A phenylalanine on a helix of CobS, a bacterial aerobic cobaltochelatase subunit, marked this site, with isoleucine and leucine side chains nearby and polar and charged residues around them. The starting design was a helical minibinder of 79 residues.

Target sequence: MQRLNHAQIDRWDIVASLSYLRADEEIAIVLARVPSKDTEAGRELVAAMVAVADLTRRSFAAGDLSTLMSPRTVITWAENCEIFHDPALAFRLSFLNKCDEAERPLVAEYFQRCFDIELGESQATIGIGG

Starting binder sequence: SKEEEKARREFLSLVNEAIPAALNVIKSARKKGELSPAKIKFLMDAVIKAAKQLGEDFDISPKEVQDEIDYVKEVFAQQ

The predicted pose of the binder on its target:
């Protein structure tokens, strides 16, 4: 078995590499993989997803989370949202269930913050699970 | 243990939420005249995939995961 790198160096390398991908570029990447979301409403939804991912990346870099949302995770979230038509369920299936139980309230707050702002007071702002 | 019971409850809860979510997609597609056997199978397979992933994430026994997969197949066979 081979062991690699300092955990702290890995965190900074991961976050630094993601910082070169602008939000609009990440949104475009996600929409390329989920073209049915390439509408005005879908772009707003994906923008909210990317905003949540950015919060997890900052929190991961700060040491407050033990994991982050990569662009692949955002793509999976958007794909599940297209399948199930439920962004909160899709988020739980794609990311939240993998988070340390102690960290889940913080991650759920990131979701609520971004979707409350993006969607206003719609059904989508009811919160994750509950 | 209490941790194992909690993990099992979370697993079942999420699978039991994914099932009606997929069934609602079927209902909507049926109303729009867009339902096909292929779409039903696709949605069933998506729920099954989610159940398998959740089983891994929560460290659920293969038998319990298979029991839920069998239930999903039974539910979707009626669509």
């Amino acid at each position: 078995m081979q062991r690699l790198n300092h955990a702290q160096i890995d965190r900074w390398d991961i976050v630094a590499s993601l910082s070169y991908l602008r939000a609009d570029e990440e949104i475009a990447i996600v929409l390329a993989r989920v073209p049915s979301k390439d509408t005005e409403a879908g772009r707003e939804l994906v923008a909210a997803m990317v905003a949540v991912a950015d919060l997890t990346r900052r929190s991961f870099a700060a040491g407050d989370l033990s994991t982050l949302m990569s662009p692949r995770t955002v793509i999976t979230w958007a794909e599940n949202c297209e399948i199930f038509h439920d962004p909160a369920l899709a988020f739980r299936l794609s990311f939240l269930n993998k988070c340390d139980e102690a960290e889940r309230p913080l991650v759920a707050e990131y979701f609520q913050r971004c979707f409350d702002i993006e969607l206003g007071e719609s059904q989508a702002t009811i919160g994750i699970g509950g | 243990s209490k941790e194992e019971e909690k993990a099992r409850r979370e697993f079942l809860s999420l699978v039991n939420e994914a099932i009606p979510a997929a069934l609602n997609v079927i209902k909507s597609a049926r109303k729009k005249g867009e339902l096909s056997p292929a779409k039903i199978k696709f949605l069933m397979d998506a729920v099954i995939k989610a159940a398998k992933q959740l089983g891994e994430d929560f460290d659920i026994s293969p038998k319990e995961v298979q029991d839920e997969i069998d239930y999903v197949k039974e539910v979707f066979a009626q669509q």

Every structure and binding effect described here was computed rather than measured. All mutations were in the binder, and the residues they are described as contacting belonged to the target.

## Variant 1: A21Y and Q53D

Ala21, on the binder's first helix, lay against the target's Phe84, while Gln53, on the second, had no stable contact. The pair produced weaker predicted binding and was dropped. The binder could not be placed reliably. Tyrosine may have crowded Phe84, but neither mutation was tested alone.

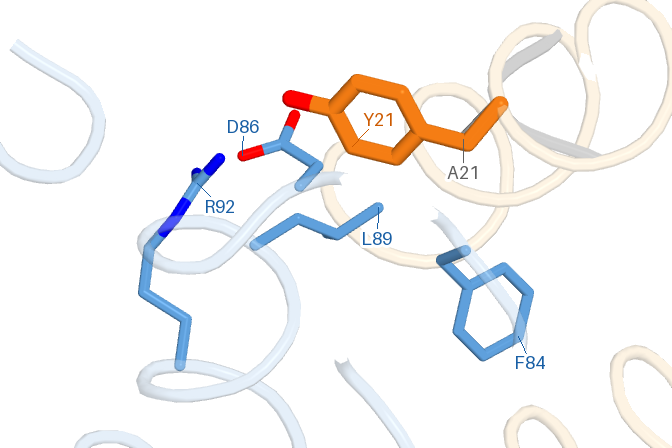
A21Y on the earlier pose, with the old side chain gray, the new one orange, and target Phe84, Asp86, Leu89 and Arg92 blue. The close-ups each come from a single predicted structure, whose polar contacts are dashed; the text counts only contacts that most of the models share.

## Variant 2: E17K and A46K

Glu17 in helix 1 touched Leu89 and formed a salt bridge with Arg92, and Ala46 in helix 2 rested on Ile83. The lysines yielded a binder expected to grip less firmly than the running best. No dependable pose emerged, though replacing Arg92's acidic partner with a positive charge plausibly contributed.

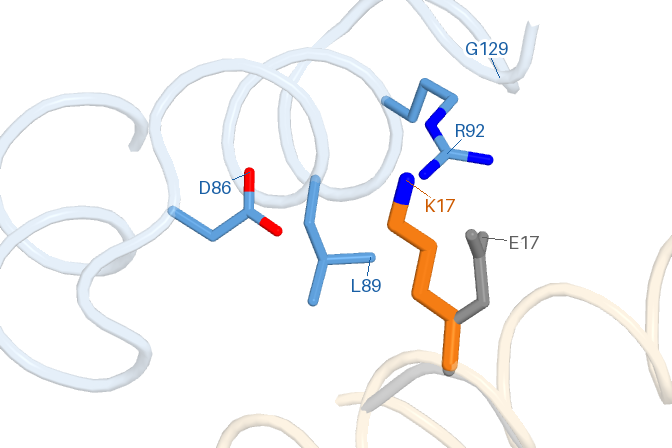
E17K on the earlier pose, near target Asp86, Leu89 and Arg92.

## Variant 3: A21E and L54G

Ala21 met Phe84, and Leu54 in helix 2 lay against Leu93. Introduced into the running best, these mutations produced a predicted loss in binding. The docking was uncertain. A charge beside the aromatic ring, lost leucine packing or a helix loosened by glycine could each have been responsible.

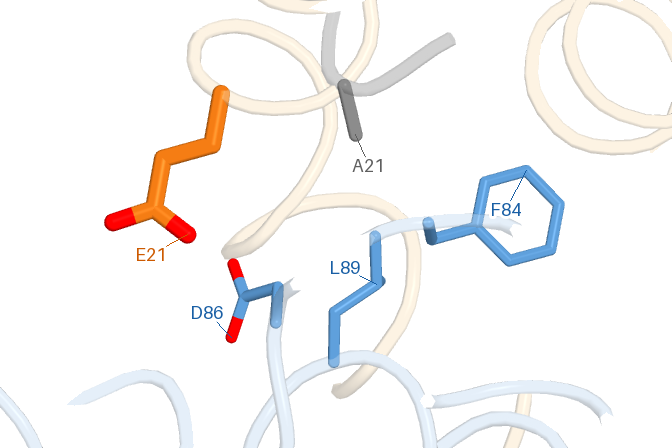
A21E on the earlier pose, near target Phe84, Asp86 and Leu89.

## Variant 4: L43E and A50Q

In helix 2, Leu43 grazed Ile83 and Ala50 had no consistent partner. Once both were mutated, the modelled interaction weakened. With no trustworthy pose, the contacts could not show which change was responsible.

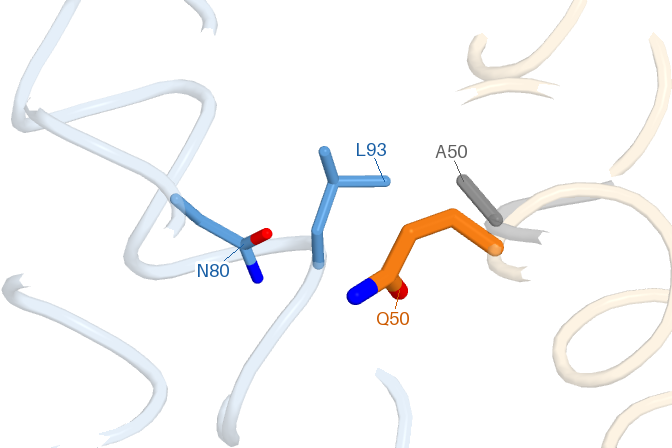
A50Q on the earlier pose, near target Asn80 and Leu93.

## Variant 5: A22L

Ala22 in helix 1 sat against Phe84. What leucine produced there was weaker predicted binding, without a reliable pose. Since both side chains are nonpolar, the likely problem was too little room beside the ring.

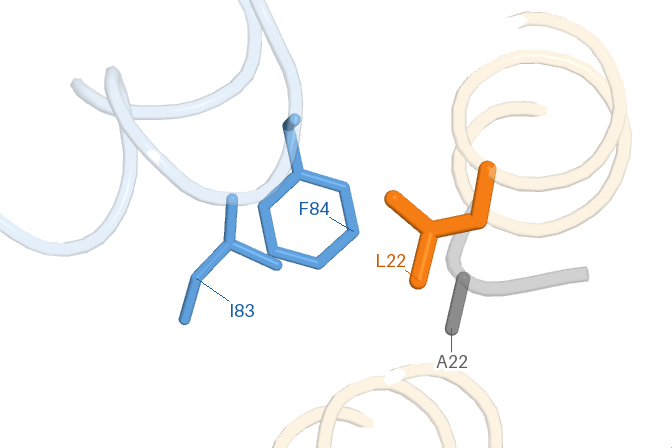
A22L with target Ile83 and Phe84.

## Variant 6: V25H

Val25, a turn further along, contacted Phe84 and His85. Histidine yielded a binder predicted to hold the target less firmly. Its placement was unresolved, but a larger, more polar ring probably fitted less well than compact valine.

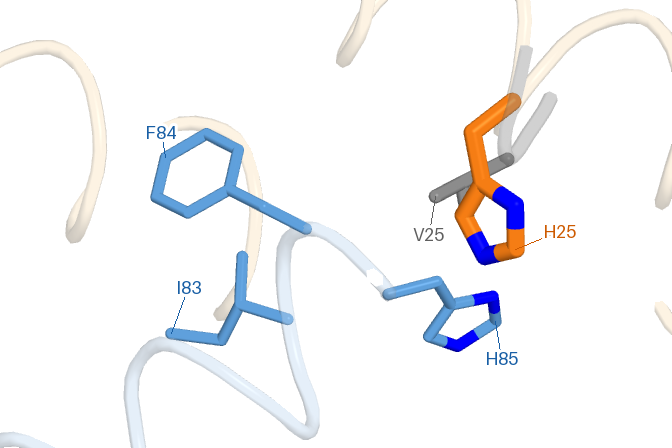
V25H on the earlier pose, near target Ile83, Phe84 and His85.

## Variant 7: D57W

Asp57 in helix 2 hydrogen-bonded to Asn97 and leaned on Lys98. Introducing tryptophan brought a computed loss in binding, leaving the starting design as the running best. No clear pose resulted, but a bulky ring presumably could not replace a small acid beside these polar partners.

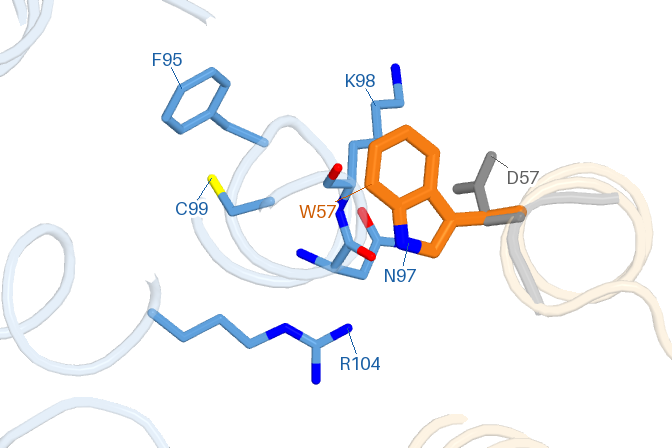
D57W on the earlier pose, near target Asn97, Lys98 and Arg104.

## Variant 8: S28E

Ser28 in helix 1 had no lasting contact with the target. Once S28E was introduced, the predicted interaction strengthened greatly, and this variant became the running best. Glu28 had no stable partner in this model either, so the contacts did not explain the gain.

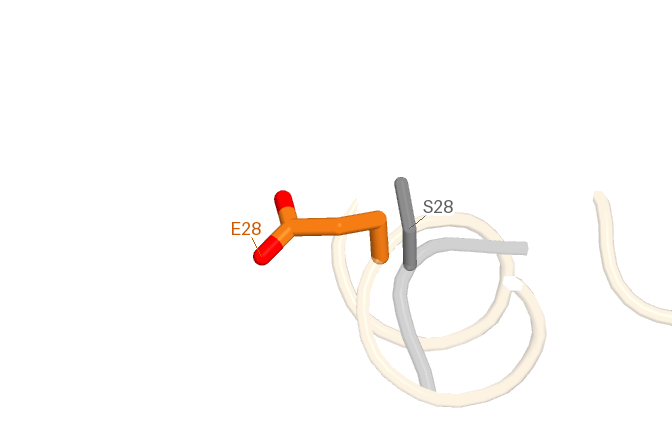
S28E, with no target residue close enough to draw.

## Variant 9: K6R and A50Q

Lys6 in helix 1 formed a salt bridge with Glu101, whereas Ala50 lacked a regular partner. Together the mutations produced tighter predicted binding, and both were carried forward. Arg6 made no steady contact here, while Gln50 hydrogen-bonded to Asn80 and lay against Phe84 and Leu93. Glutamine may have filled a gap while keeping its amide paired, although its effect was not isolated. If so, L43E may have masked that benefit in variant 4, which also lacked Glu28.

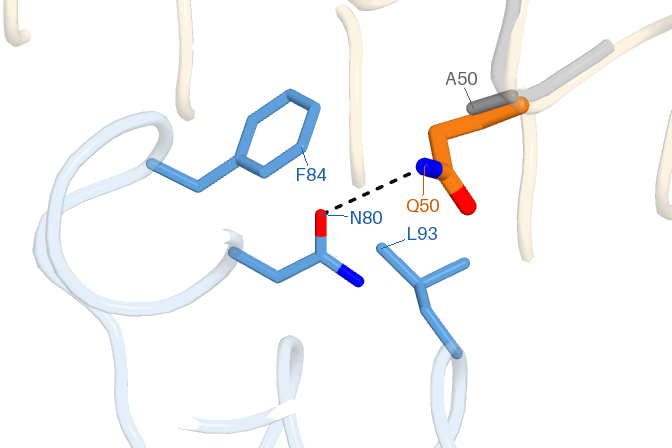
A50Q with target Asn80, Phe84 and Leu93.

## Variant 10: E10L and A18G

In helix 1, Glu10 formed a salt bridge with Arg104 while close to the like-charged Glu101, and Ala18 touched Phe84. The pair yielded a binder expected to grip far less firmly than the running best, and was discarded. It could not be docked with confidence. Losing the salt bridge may have outweighed any relief of repulsion, and glycine may have cost both packing and helix stability.

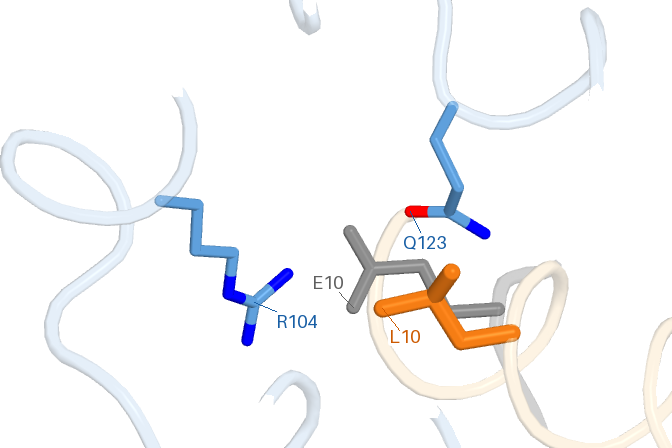
E10L on the earlier pose, near target Arg104 and Gln123.

## Variant 11: Q53L

Gln53 in helix 2 made no persistent contact. Introduced into the running best, Q53L produced a predicted gain in binding and was kept. Leu53 did not engage the target steadily either, leaving the gain unexplained by contacts. A more stable helix was one possibility.

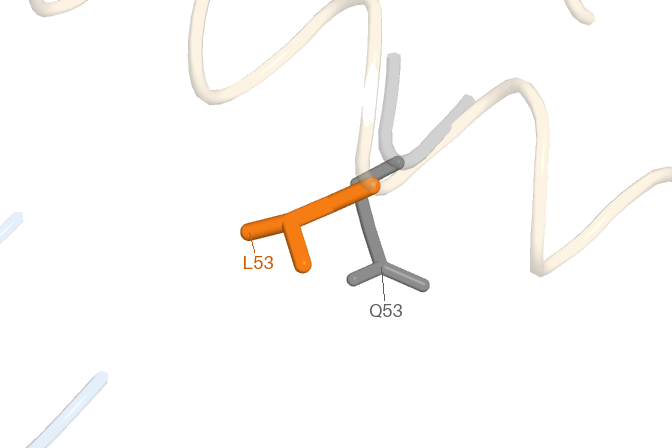
Q53L, with no target residue near enough to show.

## Variant 12: R6E and A18L

In the running best, Arg6 now formed a salt bridge with Glu101, and Ala18 only brushed Phe84 and Leu89. With both mutated, the modelled interaction persisted about unaltered, and neither change was kept. Leu18 packed against Phe84 and Leu93, but Glu6 had no stable partner. The binder's Glu17 also lost Leu89, and its Ala46 lost Ile83, so gains and losses may have cancelled.

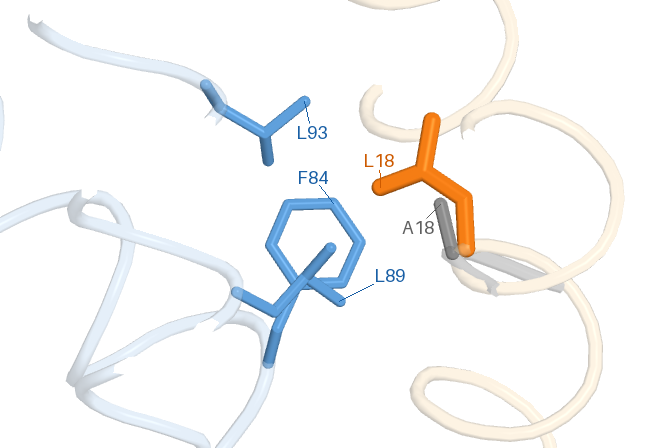
A18L with target Phe84, Leu89 and Leu93, the old binder overlaid on the new pose.

## Variant 13: V25R

Val25 still lay against Phe84 and His85. Arginine produced much weaker predicted binding and was rejected. Arg25 kept His85 but lost Phe84, and the binder shifted. Its Glu17 left Leu89, and its Glu28 lost a hydrogen bond to His85 that had appeared in the running best. Together with V25H, this suggested that position 25 needed a compact, nonpolar side chain.

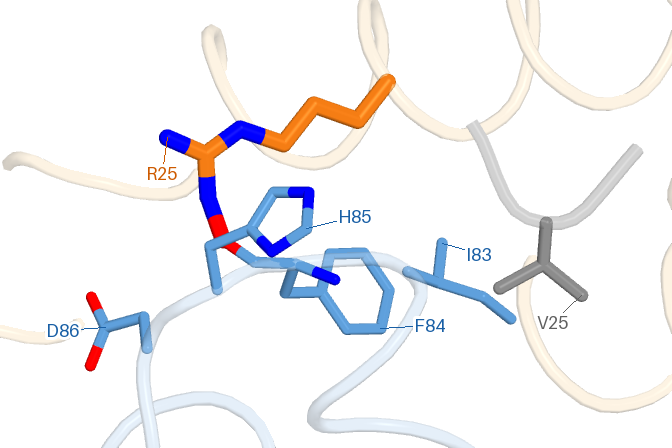
V25R with target Ile83, Phe84, His85 and Asp86, the old binder overlaid on the new pose.

## Variant 14: A18V and V47T

Ala18 lightly touched Phe84 and Leu89, and Val47 packed against Phe84 from helix 2. The mutations yielded a binder predicted to grip more firmly, which became the running best. Val18 nestled against Phe84 and Leu93, while Thr47 only skimmed Phe84. Fuller packing at position 18 was a plausible cause, but the two effects were not separated.

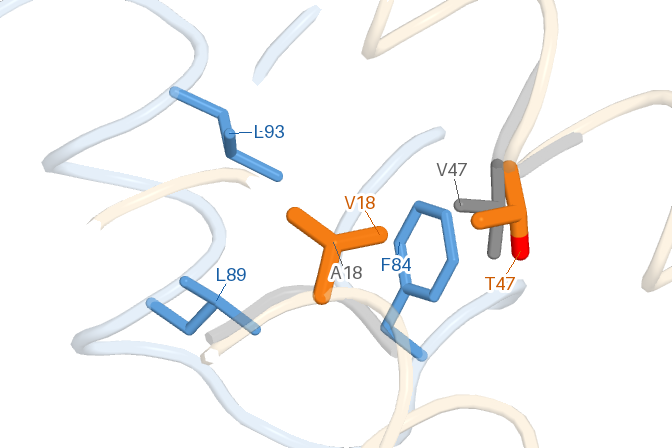
A18V and V47T with target Phe84, Leu89 and Leu93.

## Variant 15: V18I and F42I

Val18 contacted Phe84 and Leu93, and Phe42 in helix 2 rested on Ile83. Introduced into the running best, the pair produced a computed loss in binding and was dropped. Ile18 kept valine's partners and added Leu89, but Ile42 no longer held Ile83. That loss may have outweighed the added packing, or Ile18 may have been too large.

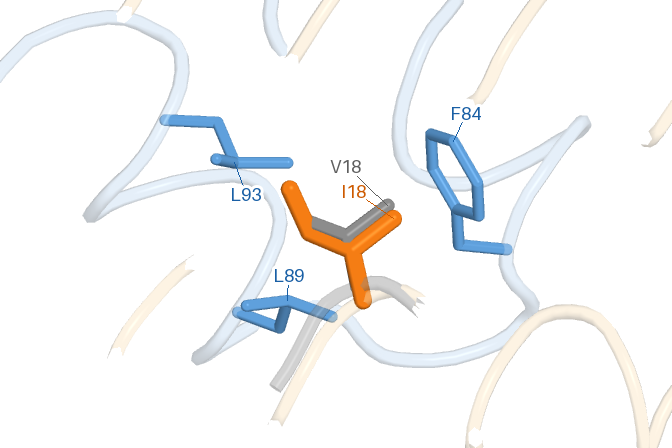
V18I with target Phe84, Leu89 and Leu93.

## Variant 16: L54E and D57E

Leu54 lay against Leu93, while Asp57 hydrogen-bonded to Asn97 and met Lys98 through both packing and a salt bridge. Once the glutamates were introduced, the predicted interaction weakened sharply, and neither was retained. Glu54 still touched Leu93 and gained a hydrogen bond to Asn97. Glu57 stayed against Lys98 but lost its hydrogen bond and salt bridge. A charge against leucine, an overlong acid at position 57, or both, probably accounted for the decline.

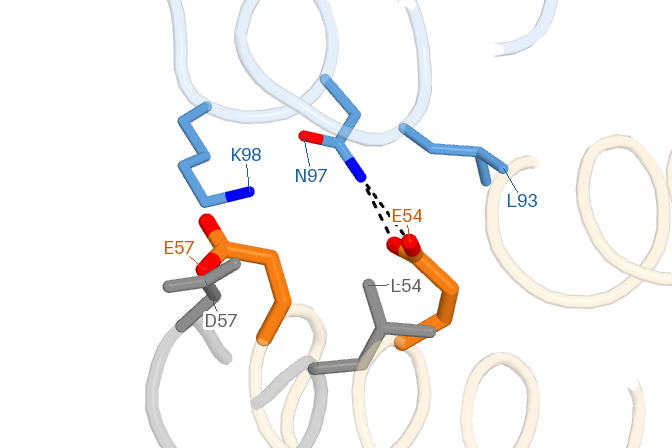
L54E and D57E with target Leu93, Asn97 and Lys98.

## The overall best and what the target favored

Variant 14 was the overall best, carrying K6R, A18V, S28E, V47T, A50Q and Q53L. It was predicted to bind far better than the starting design, with a confidently modelled interface.

Final binder sequence: SKEEERARREFLSLVNEVIPAALNVIKEARKKGELSPAKIKFLMDATIKQAKLLGEDFDISPKEVQDEIDYVKEVFAQQ

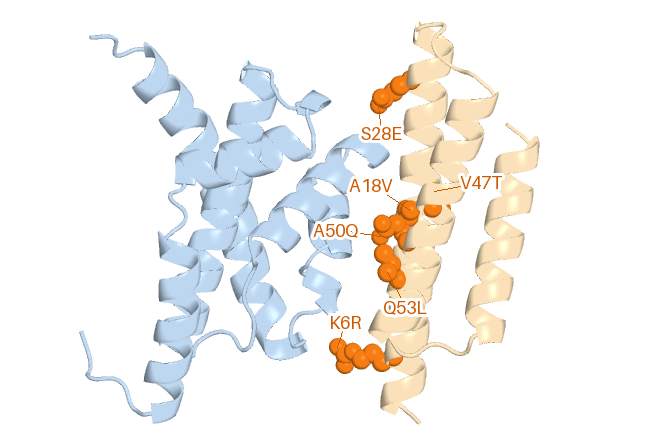
The final complex, with the target pale blue, the binder pale orange and side chains that differ from the start as orange spheres.

The predictions favored closely fitted packing around the target's Phe84 and Leu93, supplied by the binder's Val18, Ala22, Val25 and Leu54, with Gln50 adding a hydrogen bond to Asn80. The binder's Phe42 covered Ile83, Leu14 lay against Arg92 and Asn97, and Phe58 also met Asn97. Around this core, the preferred design matched charges, pairing binder Arg6, Glu10, Glu17 and Asp57 with target Glu101, Arg104, Arg92 and Lys98, respectively. Glutamate at 28, which ultimately hydrogen-bonded to His85, and leucine at 53, without a steady contact, were the only predicted gains traced to single mutations.

The predictions disfavored leucine at 22, large polar side chains at 25 and tryptophan at 57. Less certainly, because the evidence came from paired mutations, they argued against bulk or charge at 21, glycine in the contact helices, an acid at 54, and giving up the aromatic ring at 42, the acids at 10 and 17, or the short aspartate at 57.